Designing a nanobody against a putative pterin-4-alpha-carbinolamine dehydratase

A valine sits on a helix of the target, offering a small nonpolar surface with glutamates close by. The target is a putative pterin-4-alpha-carbinolamine dehydratase from Cyanophyceae, and the binder is a 115-residue nanobody. Every structure and binding outcome here is computed, with no measurement behind it.

Target sequence: MSELLSEASIKEKISSLTDWDKIGTSLRRTKKLENFVEAIAFVNKLVEPAEVANHHPDISISYNKVTINLTTHDAGGLTQKDFDLAKVISQIE

Starting nanobody: EVQLVESGGGLVQTGDSLRLSCAASGSLSDDLGMAWFRQAPGKQRELVARVFNDEPASYADFAKVRFTISRDTAKQTVYLQMSSLRPEDTAVYYCAVFLSEVLYWGQGTQVTVSS

Structure prediction before any mutation:
């Protein structure tokens, strides 16, 4: 079972993430692609890591911008699962 | 570092059964996702089955009846039992493991089902 991370742990973990912001109880990243086709292609690359981790982000697409939100709803905030998946997503082009 | 080795693929006939194995080397933790994917020629790679920790297994619709994922935690091995194989099951089957902050992939094992 995933447990809520302490504020100290969150500060430490967020320092190793580029392009992610802490927004309330979530991690958020917005990536701008060349066009809509590339935005969809990027979203499709998120499927495999999310499925294997059994942890699924909230995703929104606005033309060429993809916004990814990660939180652990059952825990009511950020857990290690959020940071693990965020790190993997950060490596996806 | 984790390395994954798939085995058990091969050439079989329609209606046959096969069991694929994926052995993980290295140290594994409790927060472990394990899955099988497949990629047929000219198609996108697709999820076949997934298991995460002690949660119930999840299957793609085409696999729900004919395929079973299982794991041997002591051997750090995940299996895919495939029965009633059809020509459309022909693909390279990949093992994937999500451990900590990394998604690991095996090299794939070829399954070919002849008419």
């Amino acid at each position: 079972m995933s447990e809520l991370l302490s504020e100290a742990s969150i500060k430490e973990k967020i320092s190793s993430l580029t392009d992610w912001d802490k927004i309330g109880t979530s991690l958020r990243r917005t990536k701008k692609l060349e066009n809509f086709v590339e935005a969809i292609a990027f979203v499709n690359k998120l499927v495999e890591p999310a499925e294997v981790a059994n942890h699924h982000p909230d995703i929104s697409i606005s033309y060429n911008k993809v916004t990814i939100n990660l939180t652990t709803h059952d825990a009511g905030g950020l857990t290690q699962k959020d940071f693990d998946l965020a790190k993997v997503i950060s490596q996806i082009e | 570092e984790v390395q994954l080795v798939e085995s058990g693929g091969g050439l079989v006939q329609t209606g046959d059964s096969l069991r694929l194995s994926c052995a993980a080397s290295g140290s594994l933790s409790d927060d472990l996702g394990m899955a099988w994917f497949r990629q047929a020629p000219g198609k996108q790679r697709e999820l076949v089955a997934r298991v995460f920790n002690d949660e119930p297994a999840s299957y793609a619709d085409f696999a729900k009846v004919r395929f079973t994922i299982s794991r041997d935690t002591a051997k750090q091995t995940v299996y895919l039992q495939m029965s009633s194989l059809r020509p459309e099951d022909t693909a390279v089957y990949y093992c994937a493991v999500f451990l900590s902050e990394v998604l690991y992939w095996g090299q794939g094992t070829q399954v070919t089902v002849s008419s």

Residues are numbered sequentially along each chain, without an antibody numbering scheme. The valine is the target's Val52, and in the starting model the binder surrounds it with Ala35 of CDR1, framework Phe37, and Phe98 and Leu103 of CDR3. The binder's Arg45 forms a salt bridge with the target's Glu48, while its CDR2 reaches the target's loop residue Asn54. Each candidate carries substitutions in the binder and is compared with the current lead, initially this starting design.

1. True or false: F98L+E101G is predicted to outperform the starting design? True, by a wide margin. In CDR3, Leu98 keeps the phenylalanine's contacts with the target's Val52 and Ala53 but gives up Asp84, Leu85 and Val88. Glu101 has a salt bridge to the target's Lys87, yet lies near the like-charged Asp84. Glycine removes both interactions and makes a backbone-to-backbone hydrogen bond with Val88, while the binder's Glu55 gains a salt bridge to Lys81. Smaller side chains may let the loop settle closer, though neither substitution can be credited alone. This candidate becomes the current lead.

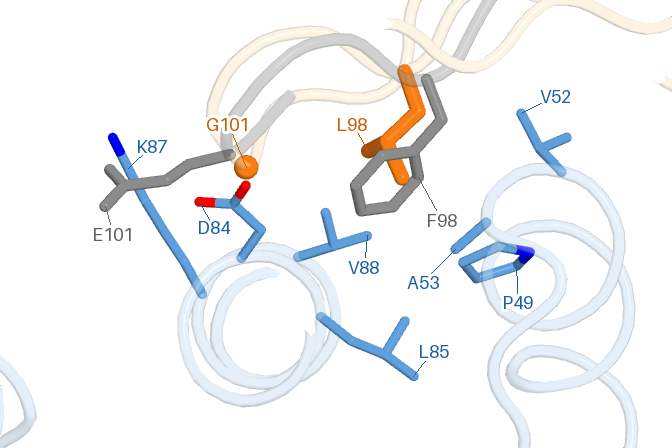
F98L+E101G near the target's Val52, Ala53, Asp84, Lys87 and Val88, with old side chains gray, new ones orange and target residues blue. These views use one predicted model apiece and draw its polar contacts as dashes; some don't hold up in repeat predictions, and the text doesn't count them.

2. How does L98G+L103G change predicted binding? It erodes it severely, and the model finds no reliable placement for the binder. In the current lead, these CDR3 leucines cover the target's Pro49, Val52 and Ala53. Glycines probably leave that nonpolar patch bare and make the loop more flexible.

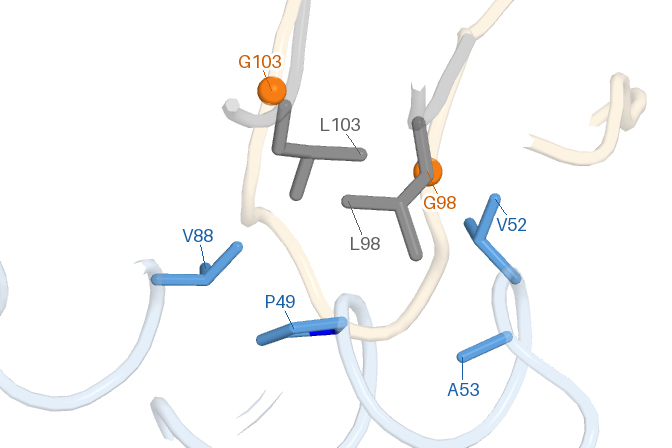
L98G+L103G, overlaid on the current lead's pose, beside the target's Pro49, Val52, Ala53 and Val88.

3. Is S100L+G101V expected to keep, gain or lose binding? It is likely to lose a great deal, and its position on the target is uncertain. In the current lead, CDR3's Ser100 only grazes the target's Asp84 and Lys87, and Gly101 bonds to the backbone of Val88. Bulkier, branched side chains may obstruct that close approach.

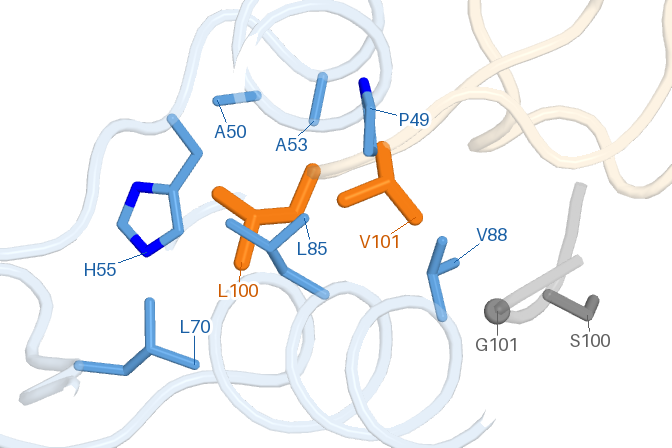
S100L+G101V, overlaid on the current lead's pose, with the target's Pro49, Ala53, Leu85 and Val88.

4. True or false: G33S+G101D should bind better than the current lead in the model? False, it falls far short. In CDR1, Ser33 turns a faint contact with the target's Val52 into packing and a hydrogen bond to its backbone. Asp101 trades glycine's bond with Val88 for a salt bridge to Lys87, but lies against the acidic Asp84. The binder's Phe52 and Glu55 both lose the target's Lys81. The new polar bonds apparently do not repay what is lost.

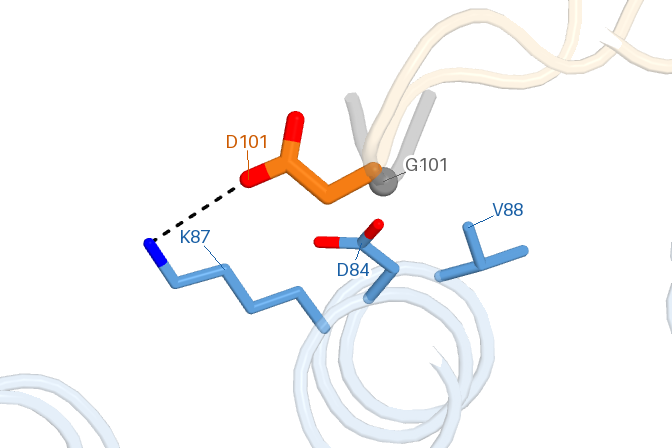
G101D beside the target's Asp84, Lys87 and Val88.

5. What does L98F+L103I do to computed binding? It weakens it sharply. The restored Phe98 again reaches the target's Asp84, Leu85 and Val88, and Ile103 adds Val88 to leucine's contacts with Pro49 and Val52. Elsewhere, the binder's Ala96 gains Val52, but Ala35 loses it and Phe52 loses Lys81. CDR3 touches more of the target, yet its extra bulk may shift the rest of the binder.

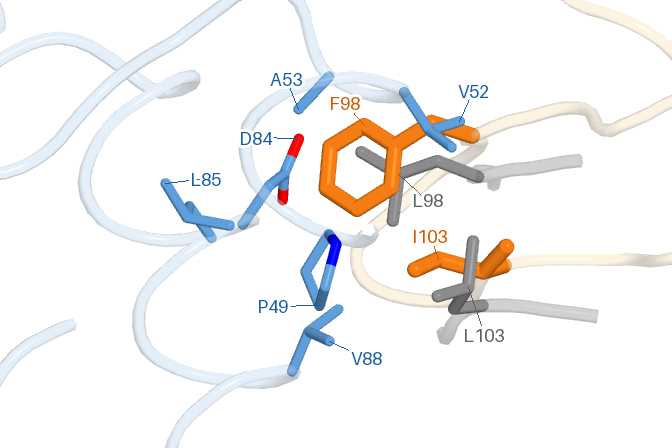
L98F+L103I among the target's Pro49, Val52, Ala53, Asp84, Leu85 and Val88.

6. Would V102L+L103F keep, gain or lose predicted binding? It is likely to lose binding. Position 102 in CDR3 stays peripheral, brushing the target's Gln91 as well as Val88. Phe103 extends beyond Pro49 and Val52 to the target's Glu48, whose salt bridge with the binder's Arg45 disappears. Leu98 also loses Val52, although the binder's Arg50 gains it. The aromatic ring may be crowding its neighbours.

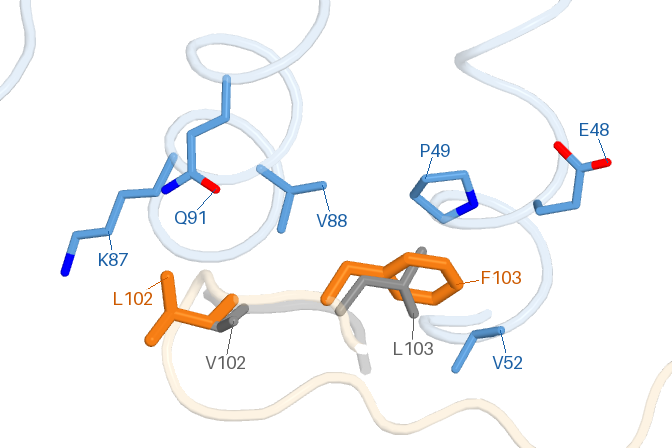
V102L+L103F near the target's Glu48, Pro49, Val52, Val88 and Gln91.

7. True or false: G33A+S58K+L99S is expected to beat the current lead? True, it does. Ala33 rests against the target's Val52, which glycine hardly reaches, and Lys58 in CDR2 meets the target's Asn54, where serine has no lasting contact. Position 99 in CDR3 stays off the target. The added packing plausibly outweighs the binder's Phe52 leaving Ala53 and Leu98 leaving Val52, though the individual contributions are unknown. All three substitutions enter the current lead.

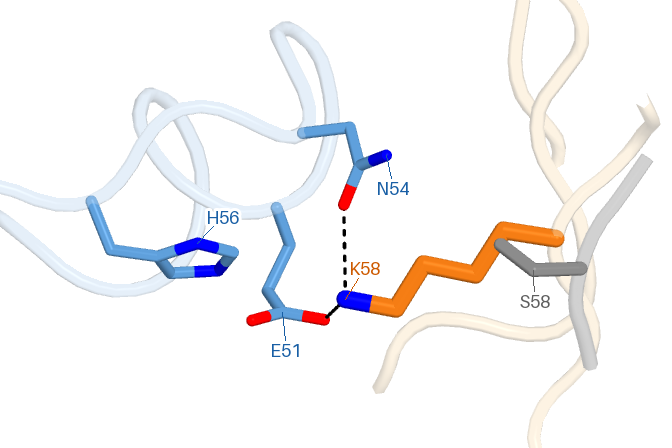
S58K beside the target's Glu51, Asn54 and His56.

8. How is K58R+G101E predicted to affect binding? It erodes it badly. Arg58 meets the target's Asn54 just as lysine does. Gly101 now only skims the target, and glutamate restores both the salt bridge with Lys87 and the like-charge encounter with Asp84. The binder's Ser100 loses a backbone hydrogen bond involving Lys87, and its Phe52 loses Lys81. As with aspartate in candidate 4, an acid at 101 is the likelier cause.

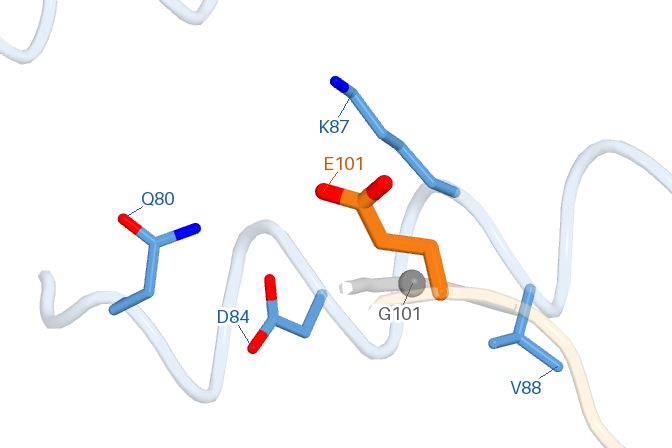
G101E beside the target's Gln80, Asp84, Lys87 and Val88.

9. Should we expect A35P+L103I to keep, gain or lose binding? It is likely to keep about the same binding. Pro35 touches the target's Val52 as alanine does, and Ile103 again adds Val88. The binder's Ala96 and Leu98 gain contacts while its Ala33, Leu47 and Phe52 lose some, perhaps an even trade. Isoleucine can thus be tolerated at 103, which casts suspicion on Phe98 in candidate 5. The current lead stays.

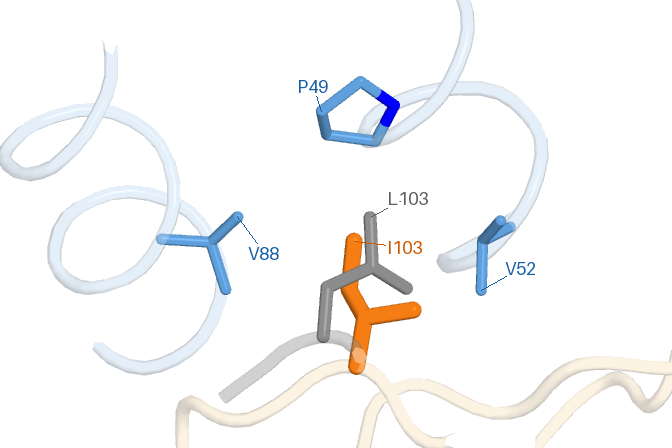
L103I near the target's Pro49, Val52 and Val88.

10. True or false: S100D+G101A+L103D is predicted to improve on the current lead? False, it does far worse, with no dependable binding arrangement. The substitutions replace the serine bonded to the target's Lys87, enlarge Gly101, and remove the leucine covering Pro49 and Val52. A charge facing that nonpolar patch and another near the target's Asp84 could each be costly.

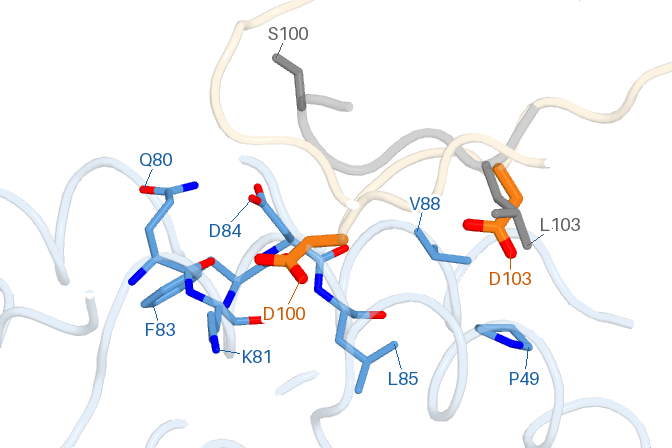
S100D and L103D, overlaid on the current lead's pose, with the target's Pro49, Lys81, Asp84 and Val88.

11. What happens to modelled binding with E55D+L103Y? It drops steeply, and the binder cannot be placed with confidence. Aspartate shortens the CDR2 side chain that forms the salt bridge with the target's Lys81. Tyrosine replaces the leucine over Pro49 and Val52 with a large, polar-tipped ring. The loss seen with Phe103 makes the ring a suspect, but this pair does not separate the causes.

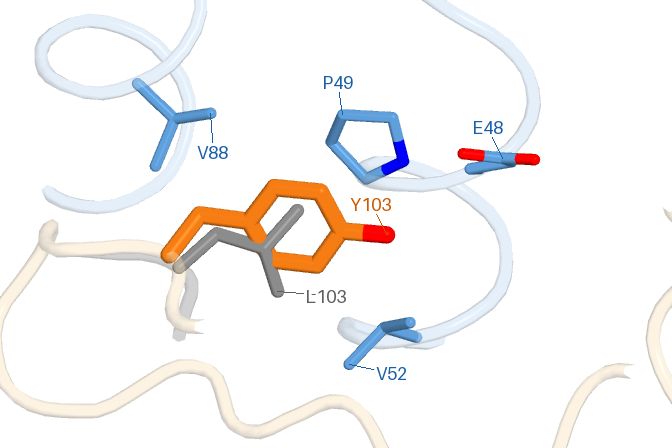
L103Y beside the target's Glu48, Pro49, Val52 and Val88.

12. Is L98I+S100M+G101A predicted to keep, gain or lose binding? It is likely to lose binding. Ile98 exchanges the target's Ala53 for Val52 and Val88. Met100 drops serine's hydrogen bond with Lys87 and finds no stable partner, while Ala101 leans on Lys87 and makes a backbone hydrogen bond with the target's Gln91. The binder's Arg50 gains bonds to the target's backbone, and its Phe52 loses Lys81. With such mixed changes, the contacts do not pinpoint the cause.

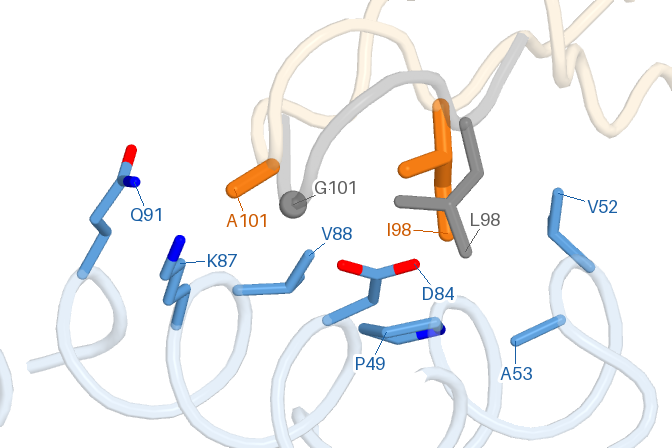
L98I and G101A among the target's Val52, Ala53, Lys87, Val88 and Gln91.

13. True or false: F52L+E55D should outperform the current lead in predicted binding? False, the two roughly tie. Both CDR2 positions let go of the target's Lys81: Leu52 only brushes Ala53 and Asn54, and Asp55 hydrogen bonds to Asn54. The Lys81 contacts therefore look replaceable, and Tyr103 becomes the stronger suspect in candidate 11. Neither substitution is kept.

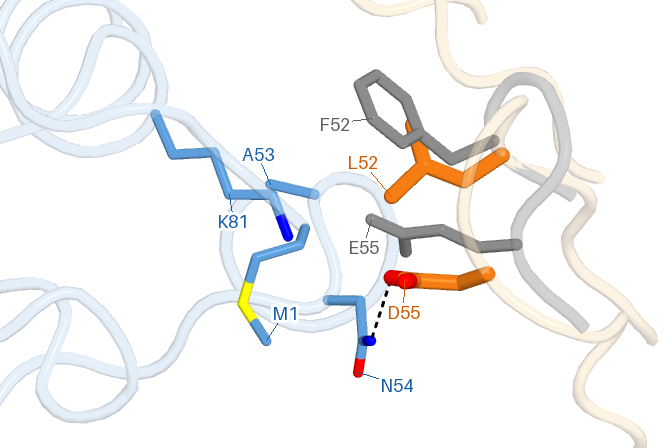
F52L+E55D near the target's Met1, Ala53, Asn54 and Lys81.

14. How does R50M+K58T alter computed binding? It erodes it heavily, leaving no trustworthy model of the complex. In the current lead's CDR2, Arg50 lies against the target's Val52 and Asn54, and Lys58 also meets Asn54. Methionine lacks arginine's hydrogen bond donors and threonine lacks lysine's reach. Since earlier designs dock with serine at 58, losing arginine is probably the greater cost.

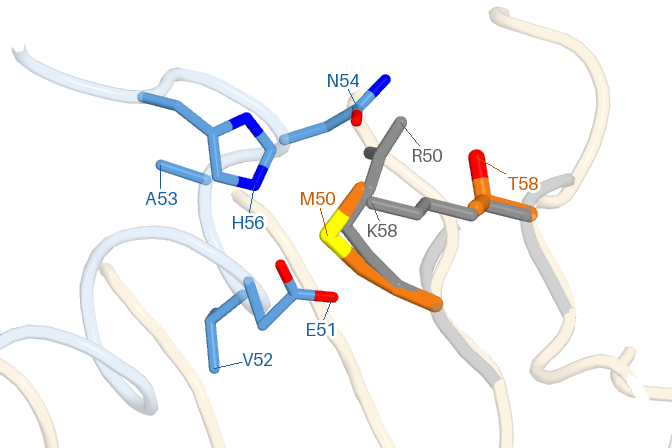
R50M+K58T, overlaid on the current lead's pose, beside the target's Glu51, Val52, Ala53 and Asn54.

15. Is L32A+D54G expected to keep, gain or lose binding? It is likely to gain binding. Neither the binder's position 32 in CDR1 nor its position 54 in CDR2 holds a persistent contact, before or after. However, its Arg50 gains hydrogen bonds to the backbone of the target's Val52 and Ala53, and Leu98 reaches Val88. The effect appears indirect, perhaps through altered loop shape. Both substitutions join the current lead.

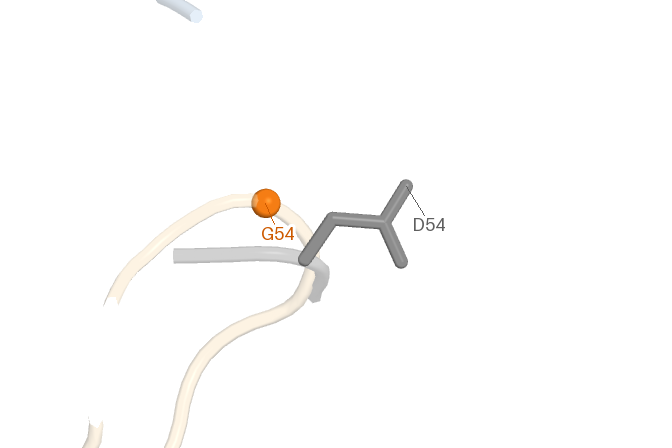
D54G in the binder, with no target residue near enough to be drawn.

16. True or false: F52A+L98I is predicted to bind better than the current lead? True, it comes out ahead. The binder's Ala52 gives up phenylalanine's contact with the target's Lys81. Ile98 keeps Ala53 and Val88 and adds Pro49 and Val52, while Leu103 loses Val52. Isoleucine's branching may suit the nonpolar patch, but it also appears in the weaker candidate 12, so context matters and the credit belongs to the pair. Both substitutions are kept.

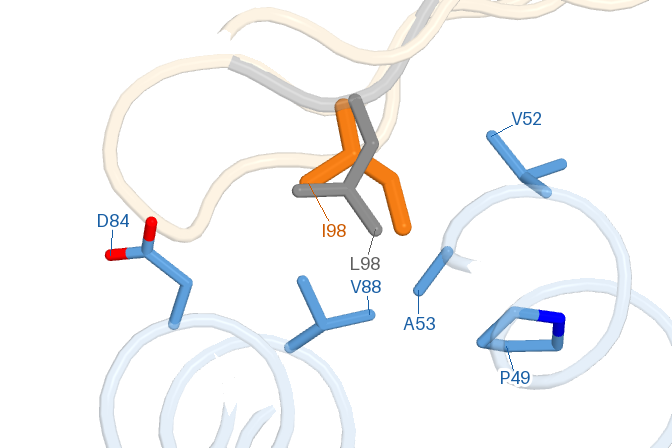
L98I among the target's Pro49, Val52, Ala53, Asp84 and Val88.

Candidate 16 is the best design overall, with far better predicted binding than the start and a confidently modelled interface. It carries L32A+G33A+F52A+D54G+S58K+F98I+L99S+E101G.

Final nanobody: EVQLVESGGGLVQTGDSLRLSCAASGSLSDDAAMAWFRQAPGKQRELVARVANGEPAKYADFAKVRFTISRDTAKQTVYLQMSSLRPEDTAVYYCAVISSGVLYWGQGTQVTVSS

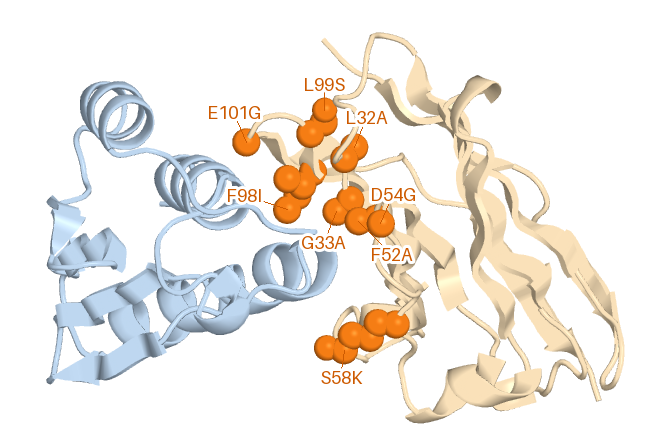
The whole final complex, with the target pale blue, the binder pale orange and side chains that differ from the start as orange spheres.

For this target, the predictions favor snug nonpolar cover over Pro49, Val52, Ala53 and Val88. The binder supplies it with alanines at 33 and 35, Phe37, isoleucine or leucine at 98, and a similar aliphatic residue at 103. They also favor glycine at 101, whose backbone can bond to the target's Val88, and a small serine beside it at 100.

Around this centre, the favored design keeps Arg50 for hydrogen bonds to the backbone of the target's Val52 and Ala53, Lys58 for Asn54, and Arg45 for Glu48. Its framework residues Leu47 and Trp105 rest against the target's Glu51 and Glu48. Glu55 pairs with the target's Lys81, although that bridge seems replaceable, and the binder needs no ring at 52.

The predictions argue against aromatic rings or glycine at 98 and 103, aspartate at 103, larger residues at 100 and 101, and removing Arg50. An acid at 101, next to the target's Asp84, is disfavored even when it forms a salt bridge with Lys87. Because every candidate combines substitutions, each of these preferences is an inference from the pattern of results.